Mutating a minibinder against adenosylcobinamide kinase

The target, adenosylcobinamide kinase from Bacillaceae: MDMQLVVGGAYSGKRKIVKQSCENLILHSAYNGDEFSKWQTSLKQNSTFVMEGWEKWVEEQLISGKSIDEVKSFFIEEIDKLCEAEKSLQFPFYFIMLEMGRGIVPMLEKNRNIRDVCGWILQYAANKAEEVYYCWHGLARKIK

The starting binder, 64 residues long: MSLRELLAEFERKMTQKFAAEAELQQNDTPAIRQRIQRLDRELDDLDRRIFAAKAALGIPNDDP

Backbone model:
């Protein structure tokens, strides 16, 4: 069983799309203050495990002073662990990832490092995923 | 353009971008990279116009 990836800009309806596709959803969300490293404590039998807010967790790592390469390596290793856990546990994992620079908030100067790392992590997750869905404005399309 | 037309145009441009990204993996050239950059700018513009059209019609945005 391989991970499912749902991607799109801010306010594109990503969480709604996942909810339509599964029952008994357990959400591990940076937006709710969940710590990335605690994802194993959210796992529950007979549920779909969903992780969202990856851009917030990336930001936290960069602010802590880690280099871009360290942050990339950390999330690559963690994605590999998550995919192995999914295979071992045999229930669905969904990653919901923000496409940085899409949505109603314009990409200010800012945080080019967050955008670059998030883009790299998104590409890695898309290569690992069985299917990839792109969401925009409440619509969804399978792109892988 | 109406909201419906903007949404359809967004999907069309997004489809072109995914095809260009597949081409990039086969043959990485500056021309393909420039095409993807142009499509990204067009998609950003369509996003802004769609949000504006939804606001003008009183249609709420979707969840993050």
């Amino acid at each position: 069983m391989d991970m499912q990836l749902v991607v799109g800009g801010a306010y594109s309806g990503k969480r709604k799309i996942v909810k339509q596709s599964c029952e008994n959803l357990i959400l591990h969300s940076a937006y709710n203050g969940d710590e990335f490293s605690k994802w194993q404590t959210s796992l529950k039998q007979n549920s779909t495990f969903v992780m969202e807010g990856w851009e917030k967790w990336v930001e936290e790592q960069l602010i802590s002073g880690k280099s871009i390469d360290e942050v990339k390596s950390f999330f690559i290793e963690e994605i590999d662990k998550l995919c192995e856990a999914e295979k071992s546990l045999q229930f669905p994992f969904y990653f919901i990832m923000l496409e940085m620079g899409r949505g109603i908030v314009p990409m200010l100067e800012k945080n080019r490092n967050i955008r670059d790392v998030c883009g790299w992590i998104l590409q890695y997750a898309a290569n690992k995923a069985e299917e990839v869905y792109y969401c925009w404005h409440g619509l969804a399309r399978k792109i892988k | 353009m109406s909201l419906r037309e903007l949404l359809a145009e967004f999907e069309r441009k997004m489809t072109q971008k995914f095809a260009a990204e597949a081409e990039l993996q086969q043959n990485d050239t500056p021309a393909i990279r420039q095409r993807i950059q142009r499509l990204d700018r067009e998609l950003d513009d369509l996003d802004r116009r769609i949000f504006a059209a939804k606001a003008a019609l009183g249609i709420p945005n979707d969840d993050p």

The binder meets the target with two helices and a tail. Helix 1 lies against the target's Y134, W136, H137, L139, R141 and I143. Helix 2 faces the target loops carrying R102 and H137, and the tail reaches the target's Y11 to K16. Nothing here has been tested at the bench: structures and effects on binding are all computed. Each mutant is made from, and compared with, the best design so far, called the reference.

1. Q: The binder's F10 rests on the target's Y134 and W136, and its N61 on the target's Y11. What do F10W and N61T do together? A: Predicted affinity falls sharply. The model cannot place this mutant reliably, so its contacts are unknown. Tryptophan may be too bulky here, but N61T could share the blame.

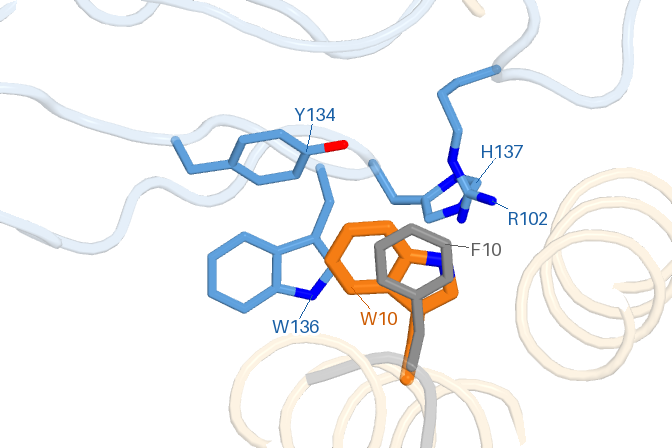
F10W near the target's R102, Y134, W136 and H137, with the old side chain gray, the new one orange and target residues blue. Dashes in these pictures mark polar contacts in a single prediction; the description keeps to bonds found in a majority of the models.

2. Q: The binder's T15 grazes the target's R141, while F18 lies against the target's Y134 and I143. How do T15Q and F18L fare? A: Computed binding goes down, and no dependable bound structure emerges. Leucine is hydrophobic but lacks phenylalanine's flat face, which may matter.

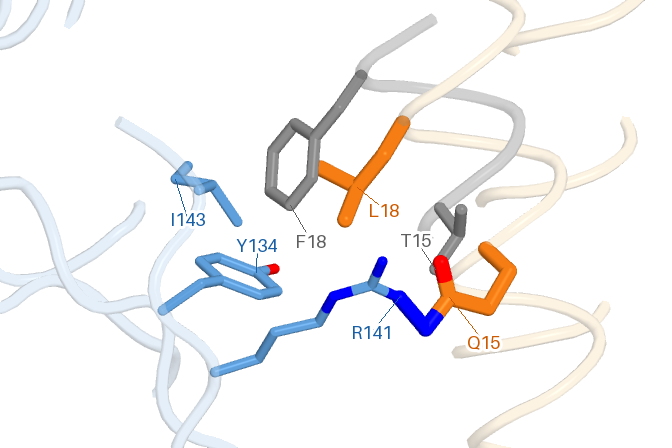
F18L and T15Q with the target's Y134, R141 and I143.

3. Q: The binder's D44 forms a salt bridge with the target's R102, and D63 only brushes target residues Y11 to G13. What about D44M with D63Q? A: Predicted affinity holds about level, and the reference stays. M44 packs against the target's R102 and G103, while Q63 remains peripheral. Packing may make up for the lost charge pair.

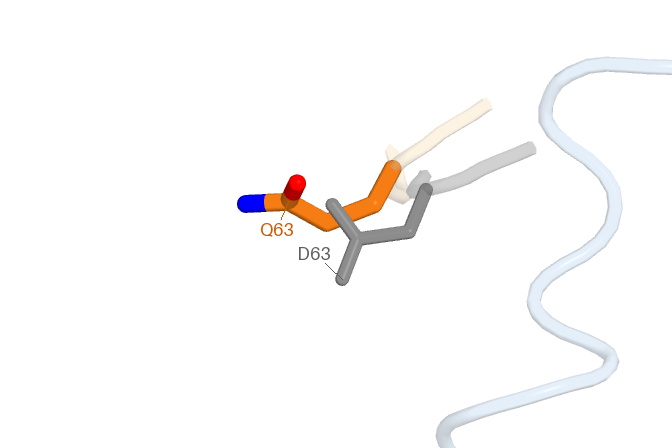
D63Q, with no target residue near enough to draw.

4. Q: Now take F18V and L57N. F18 touches the target's Y134 and I143, whereas L57 has no lasting partner on the target. What happens? A: The mutant is less likely to bind, by the model, and its placement is uncertain. Valine is short and suits helices poorly, though L57N might also disturb the binder's fold.

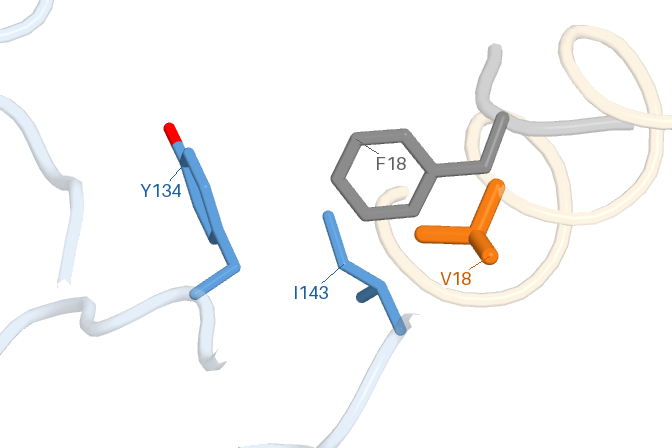
F18V beside the target's Y134 and I143.

5. Q: The binder's F10 and M14 both contact the target's Y134, and F10 also meets W136. Can the ring be moved along the helix with F10V and M14F? A: The pair is expected to hurt. With no trustworthy pose, we can only suspect that a ring at 14 does not replace one at 10.

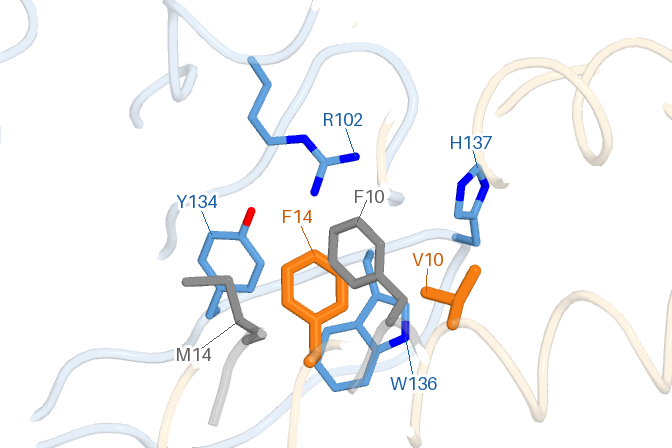
M14F and F10V near the target's R102, Y134, W136 and H137.

6. Q: The binder's last residue, P64, sits against the target's Y11. What does P64R do alone? A: Computed binding hardly moves, so the mutation is not kept. R64 touches the target's Y11 and Y31 and makes backbone hydrogen bonds with G13, K14 and R15. However, its charge lies near the target's R15, and the binder's D62 loses its salt bridge to K16. Gains and losses may cancel.

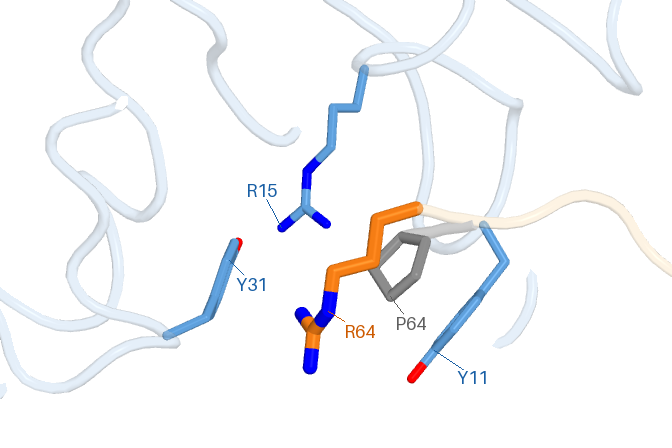
P64R with the target's Y11, R15 and Y31.

7. Q: The binder's E11 leans on the target's W136 and pairs with R141, while D44 pairs with the target's R102. What follows from E11R and D44E? A: Computed binding drops steeply, leaving no credible pose. D44E preserves the charge, so the likelier culprit is E11R, which puts a positive group where the target already has an arginine.

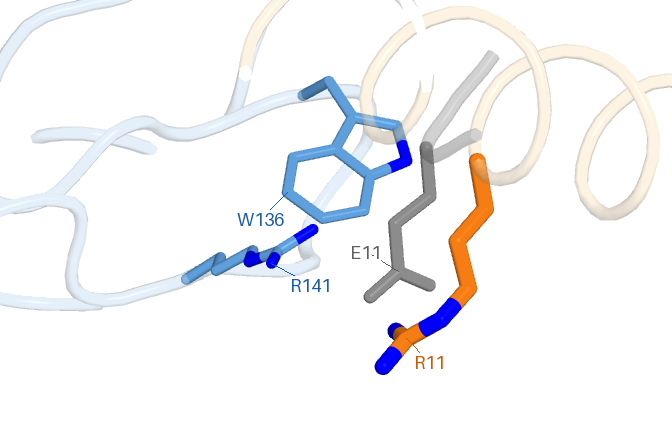
E11R with the target's W136 and R141.

8. Q: The binder's M14 contacts the target's Y134, and D40 makes a salt bridge with the target's R102. What is the effect of M14L plus D40N? A: Predicted affinity rises, and this becomes the reference. L14 reaches both Y134 and W136, and N40 stays against R102 without a charge. The binder's E11 loses its salt bridge to R141, and F10 its contact with Y134. Better aromatic packing may outweigh those losses, but the two mutations cannot be separated.

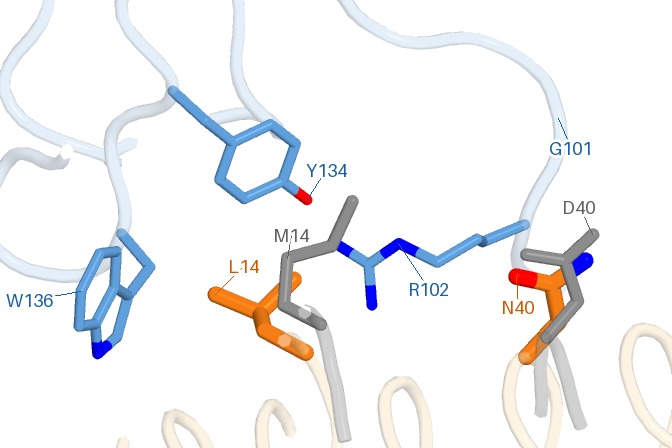
M14L and D40N with the target's G101, R102, Y134 and W136.

9. Q: E11 now touches the target's W136, and F18 still covers the target's Y134 and I143. Where do E11F and F18G lead? A: The mutant is far less likely to bind, by the model. F11 packs against W136 and R141, but G18 makes no sustained contact. Stripping the ring from a hydrophobic patch is a plausible cause, as is losing the acid near R141.

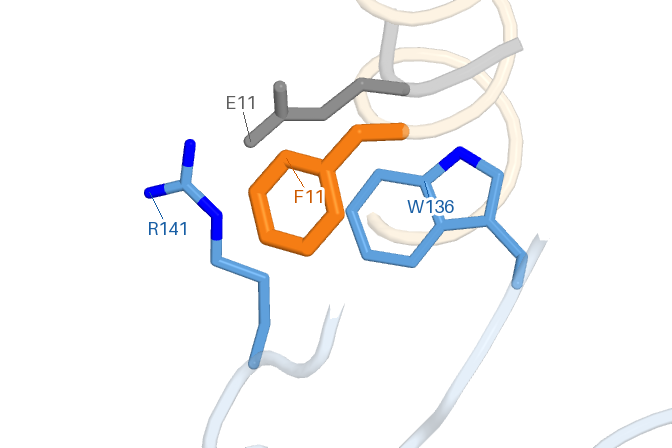
E11F next to the target's W136 and R141.

10. Q: The binder's L7 lies on the target's H137 and L139, and L14 on the target's Y134 and W136. What if we make L7Y and L14M? A: Predicted affinity falls a long way. Both new residues keep those partners, and M14 adds R141, but the binder's K54 loses a hydrogen bond to H137 and N61 leaves Y11. Tyrosine may crowd the H137 loop, and restoring methionine may undo an earlier gain.

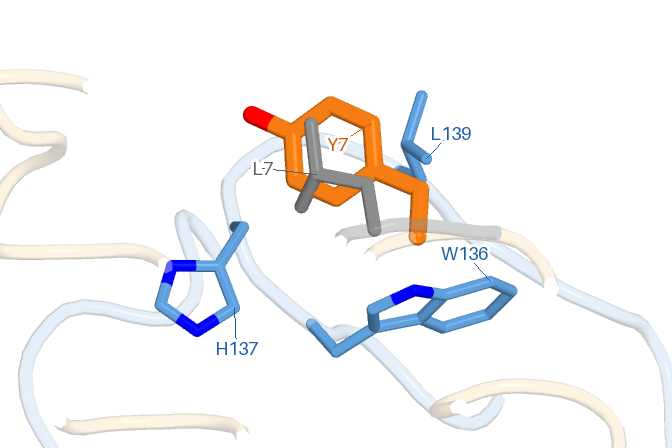
L7Y with the target's W136, H137 and L139.

11. Q: F10 packs against the target's W136, and K54 hydrogen-bonds to the target's H137. How does the binder take F10M and K54T? A: These are expected to hurt badly, and the model settles on no reliable arrangement. Methionine may be a poor stand-in for the ring, while threonine is probably too short to reach H137.

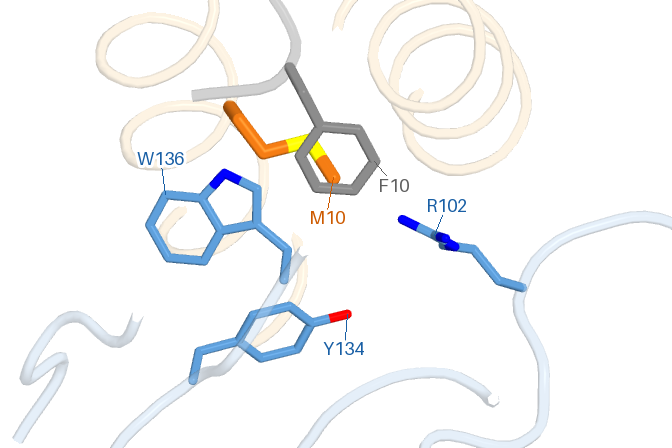
F10M near the target's R102, Y134 and W136.

12. Q: Between them, the binder's L7 and F10 cover the target's W136, H137 and L139. What comes of L7G and F10K? A: Computed binding goes down heavily, with no convincing pose. Removing one hydrophobic side chain and making its neighbor charged probably dismantles this patch.

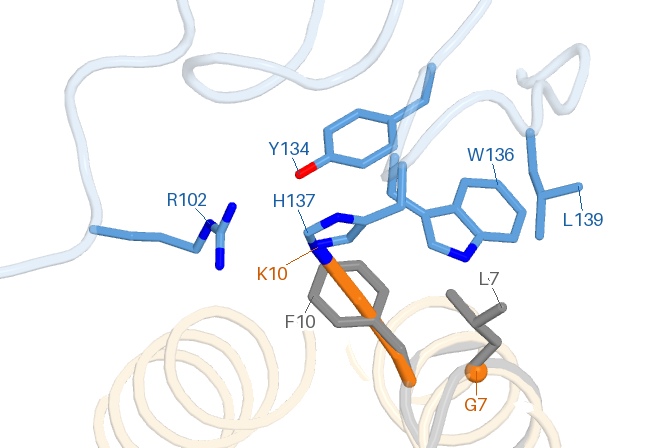
F10K and L7G, laid onto the reference pose, with the target's R102, Y134, W136, H137 and L139.

13. Q: The binder's K17 pairs with the target's E99 close to R102, and P64 touches the target's Y11. What do K17R and P64R do? A: The mutant is more likely to bind, by the model, and takes over as the reference. R17 keeps the E99 salt bridge. R64 packs on the target's Y31 and makes a backbone hydrogen bond to K14, while the binder's D63 bonds to G13, backbone to backbone. The tail may be better anchored. Yet P64R alone was neutral in the starting design, so the gain may depend on K17R or the mutations kept earlier.

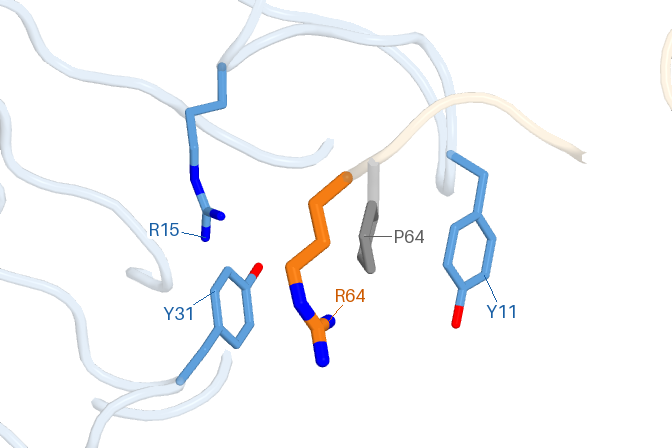
P64R alongside the target's Y11, R15 and Y31.

14. Q: L7 contacts the target's H137 and L139, and L43 the target's R102. What is the result of L7M with L43F? A: Predicted affinity falls markedly. Both positions keep their partners, though the binder's T15 loses R141 and K54 loses its bond to H137. The contacts explain little; leucine's shape may simply fit better at one or both sites.

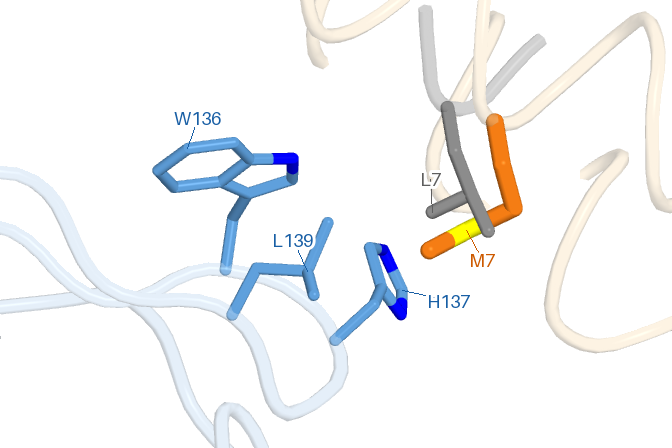
L7M with the target's W136, H137 and L139.

15. Q: The binder's D47 links to the target's R102 by a salt bridge and to H137 by a hydrogen bond. F51 touches the target's Y11 and H137. What about D47N and F51M? A: Computed binding goes down. Both still reach H137, but N47 cannot form the salt bridge and M51 no longer touches Y11. Either loss could be responsible.

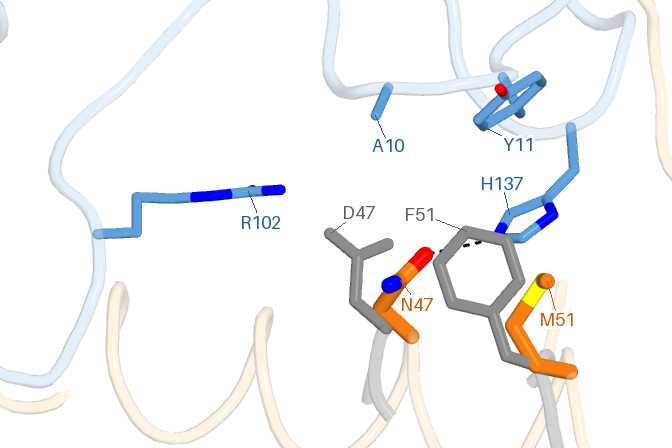
F51M and D47N with the target's A10, Y11, R102 and H137.

16. Q: L43 rests against the target's R102. What does L43Y do by itself? A: It is expected to hurt. Y43 packs on and hydrogen-bonds to the target's Y134, but R102 loses its salt bridges with the binder's D44 and D47 and pairs with the binder's E21 instead. The ring seems to displace the arginine, so a new hydrogen bond comes at the cost of an existing network.

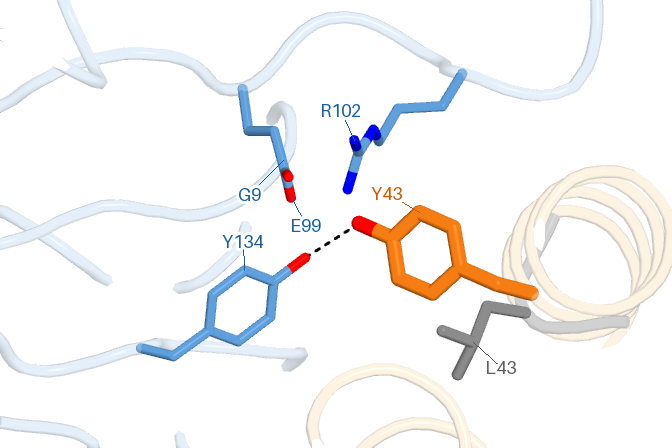
L43Y with the target's G9, E99, R102 and Y134.

17. Q: The binder's L14 packs against the target's Y134 and W136. What happens when L14G removes the side chain? A: Predicted affinity rises, and the mutant becomes the reference. G14 only skims Y134, and some contacts go, including K54's bond to H137. But the binder's L7 gains a backbone hydrogen bond to W136, F10 reaches H137, and E11 regains its salt bridge with R141. Glycine usually destabilizes a helix, yet here it may let helix 1 settle differently against the target.

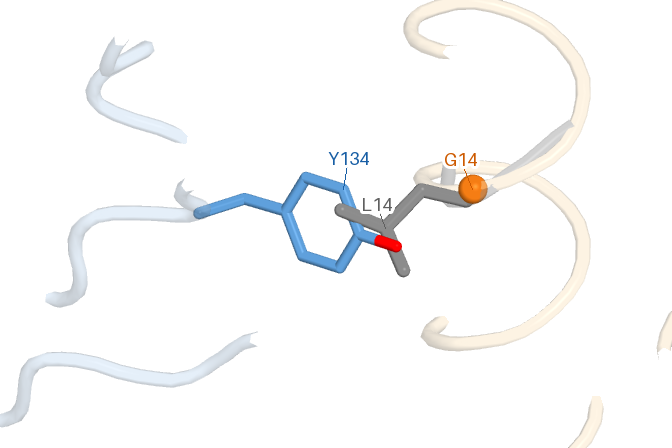
L14G beside the target's Y134, with the earlier binder laid onto the mutant's pose.

18. Q: The binder's I50 touches the target's H137. What does trimming it with I50A do? A: The mutant is less likely to bind, by the model. A50 still touches H137 and K54 regains its bond there, but the binder's F10 shifts from H137 to Y134. Isoleucine's bulk may support the packing around the histidine.

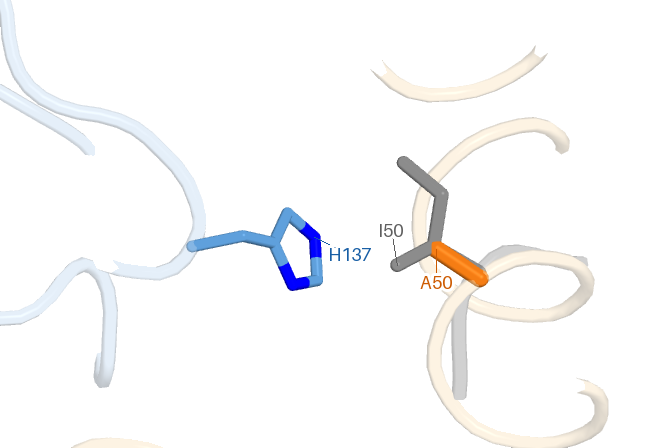
I50A with the target's H137.

19. Q: G14 is only just in contact with the target's Y134. What does G14A, one added methyl group, do? A: Computed binding goes down sharply. A14 packs on Y134, but the binder's F10, F18 and E21 lose the target's H137, V7 and G119, respectively. Even a methyl group may block the seating that glycine allows. This is no simple size rule, since leucine served in earlier references, perhaps in a different fit.

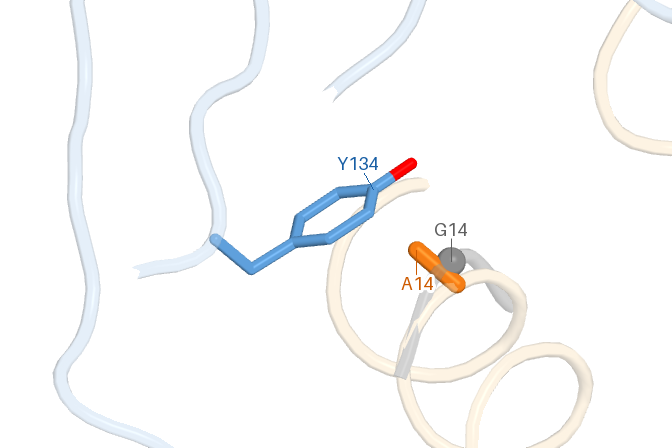
G14A beside the target's Y134.

The best design overall is mutant 17, which carries M14G, K17R, D40N and P64R. Its predicted affinity is far above that of the start, and the model places it with confidence.

Its sequence: MSLRELLAEFERKGTQRFAAEAELQQNDTPAIRQRIQRLNRELDDLDRRIFAAKAALGIPNDDR

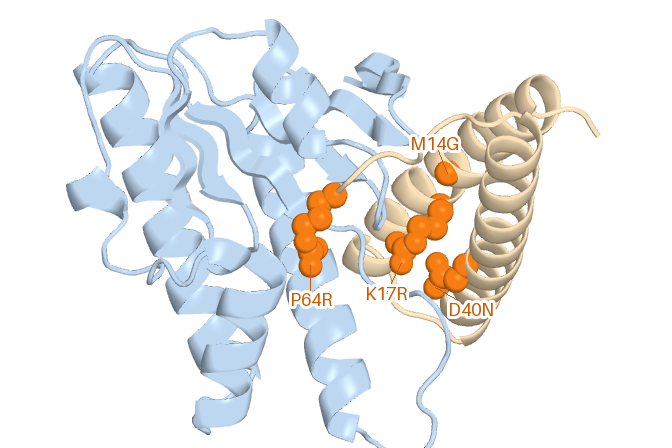
The final complex, with the target pale blue, the binder pale orange and the side chains that differ from the start as orange spheres.

What does this target want from a binder? The predictions favor a hydrophobic face on helix 1: L7 against the target's H137 and L139, F10 against W136 and H137, and F18 against V7, L122, V132 and I143. Every mutant that altered these positions fared worse, though always with a second mutation present. Glycine is favored at 14, along with an acid at 11 to meet the target's R141.

On helix 2, the predictions favor I50 and F51 against the target's H137, an acid at 47 serving both R102 and H137, and leucine at 43. Position 44 appears more tolerant. N40 and R17, each adopted as part of a pair, end up hydrogen-bonded to the target's backbone at G101 and M100. The tail contributes through D62's salt bridge to the target's K16 and through backbone bonds from D63 and R64 to target residues S12 to K14.

The changes to avoid, by the model, are alanine at 14 or 50, a ring at 43, and probably a positive charge at 11 or a smaller side chain at 18. Judge each mutation by what it does to the whole interface, because a contact gained at one position can cost better ones elsewhere.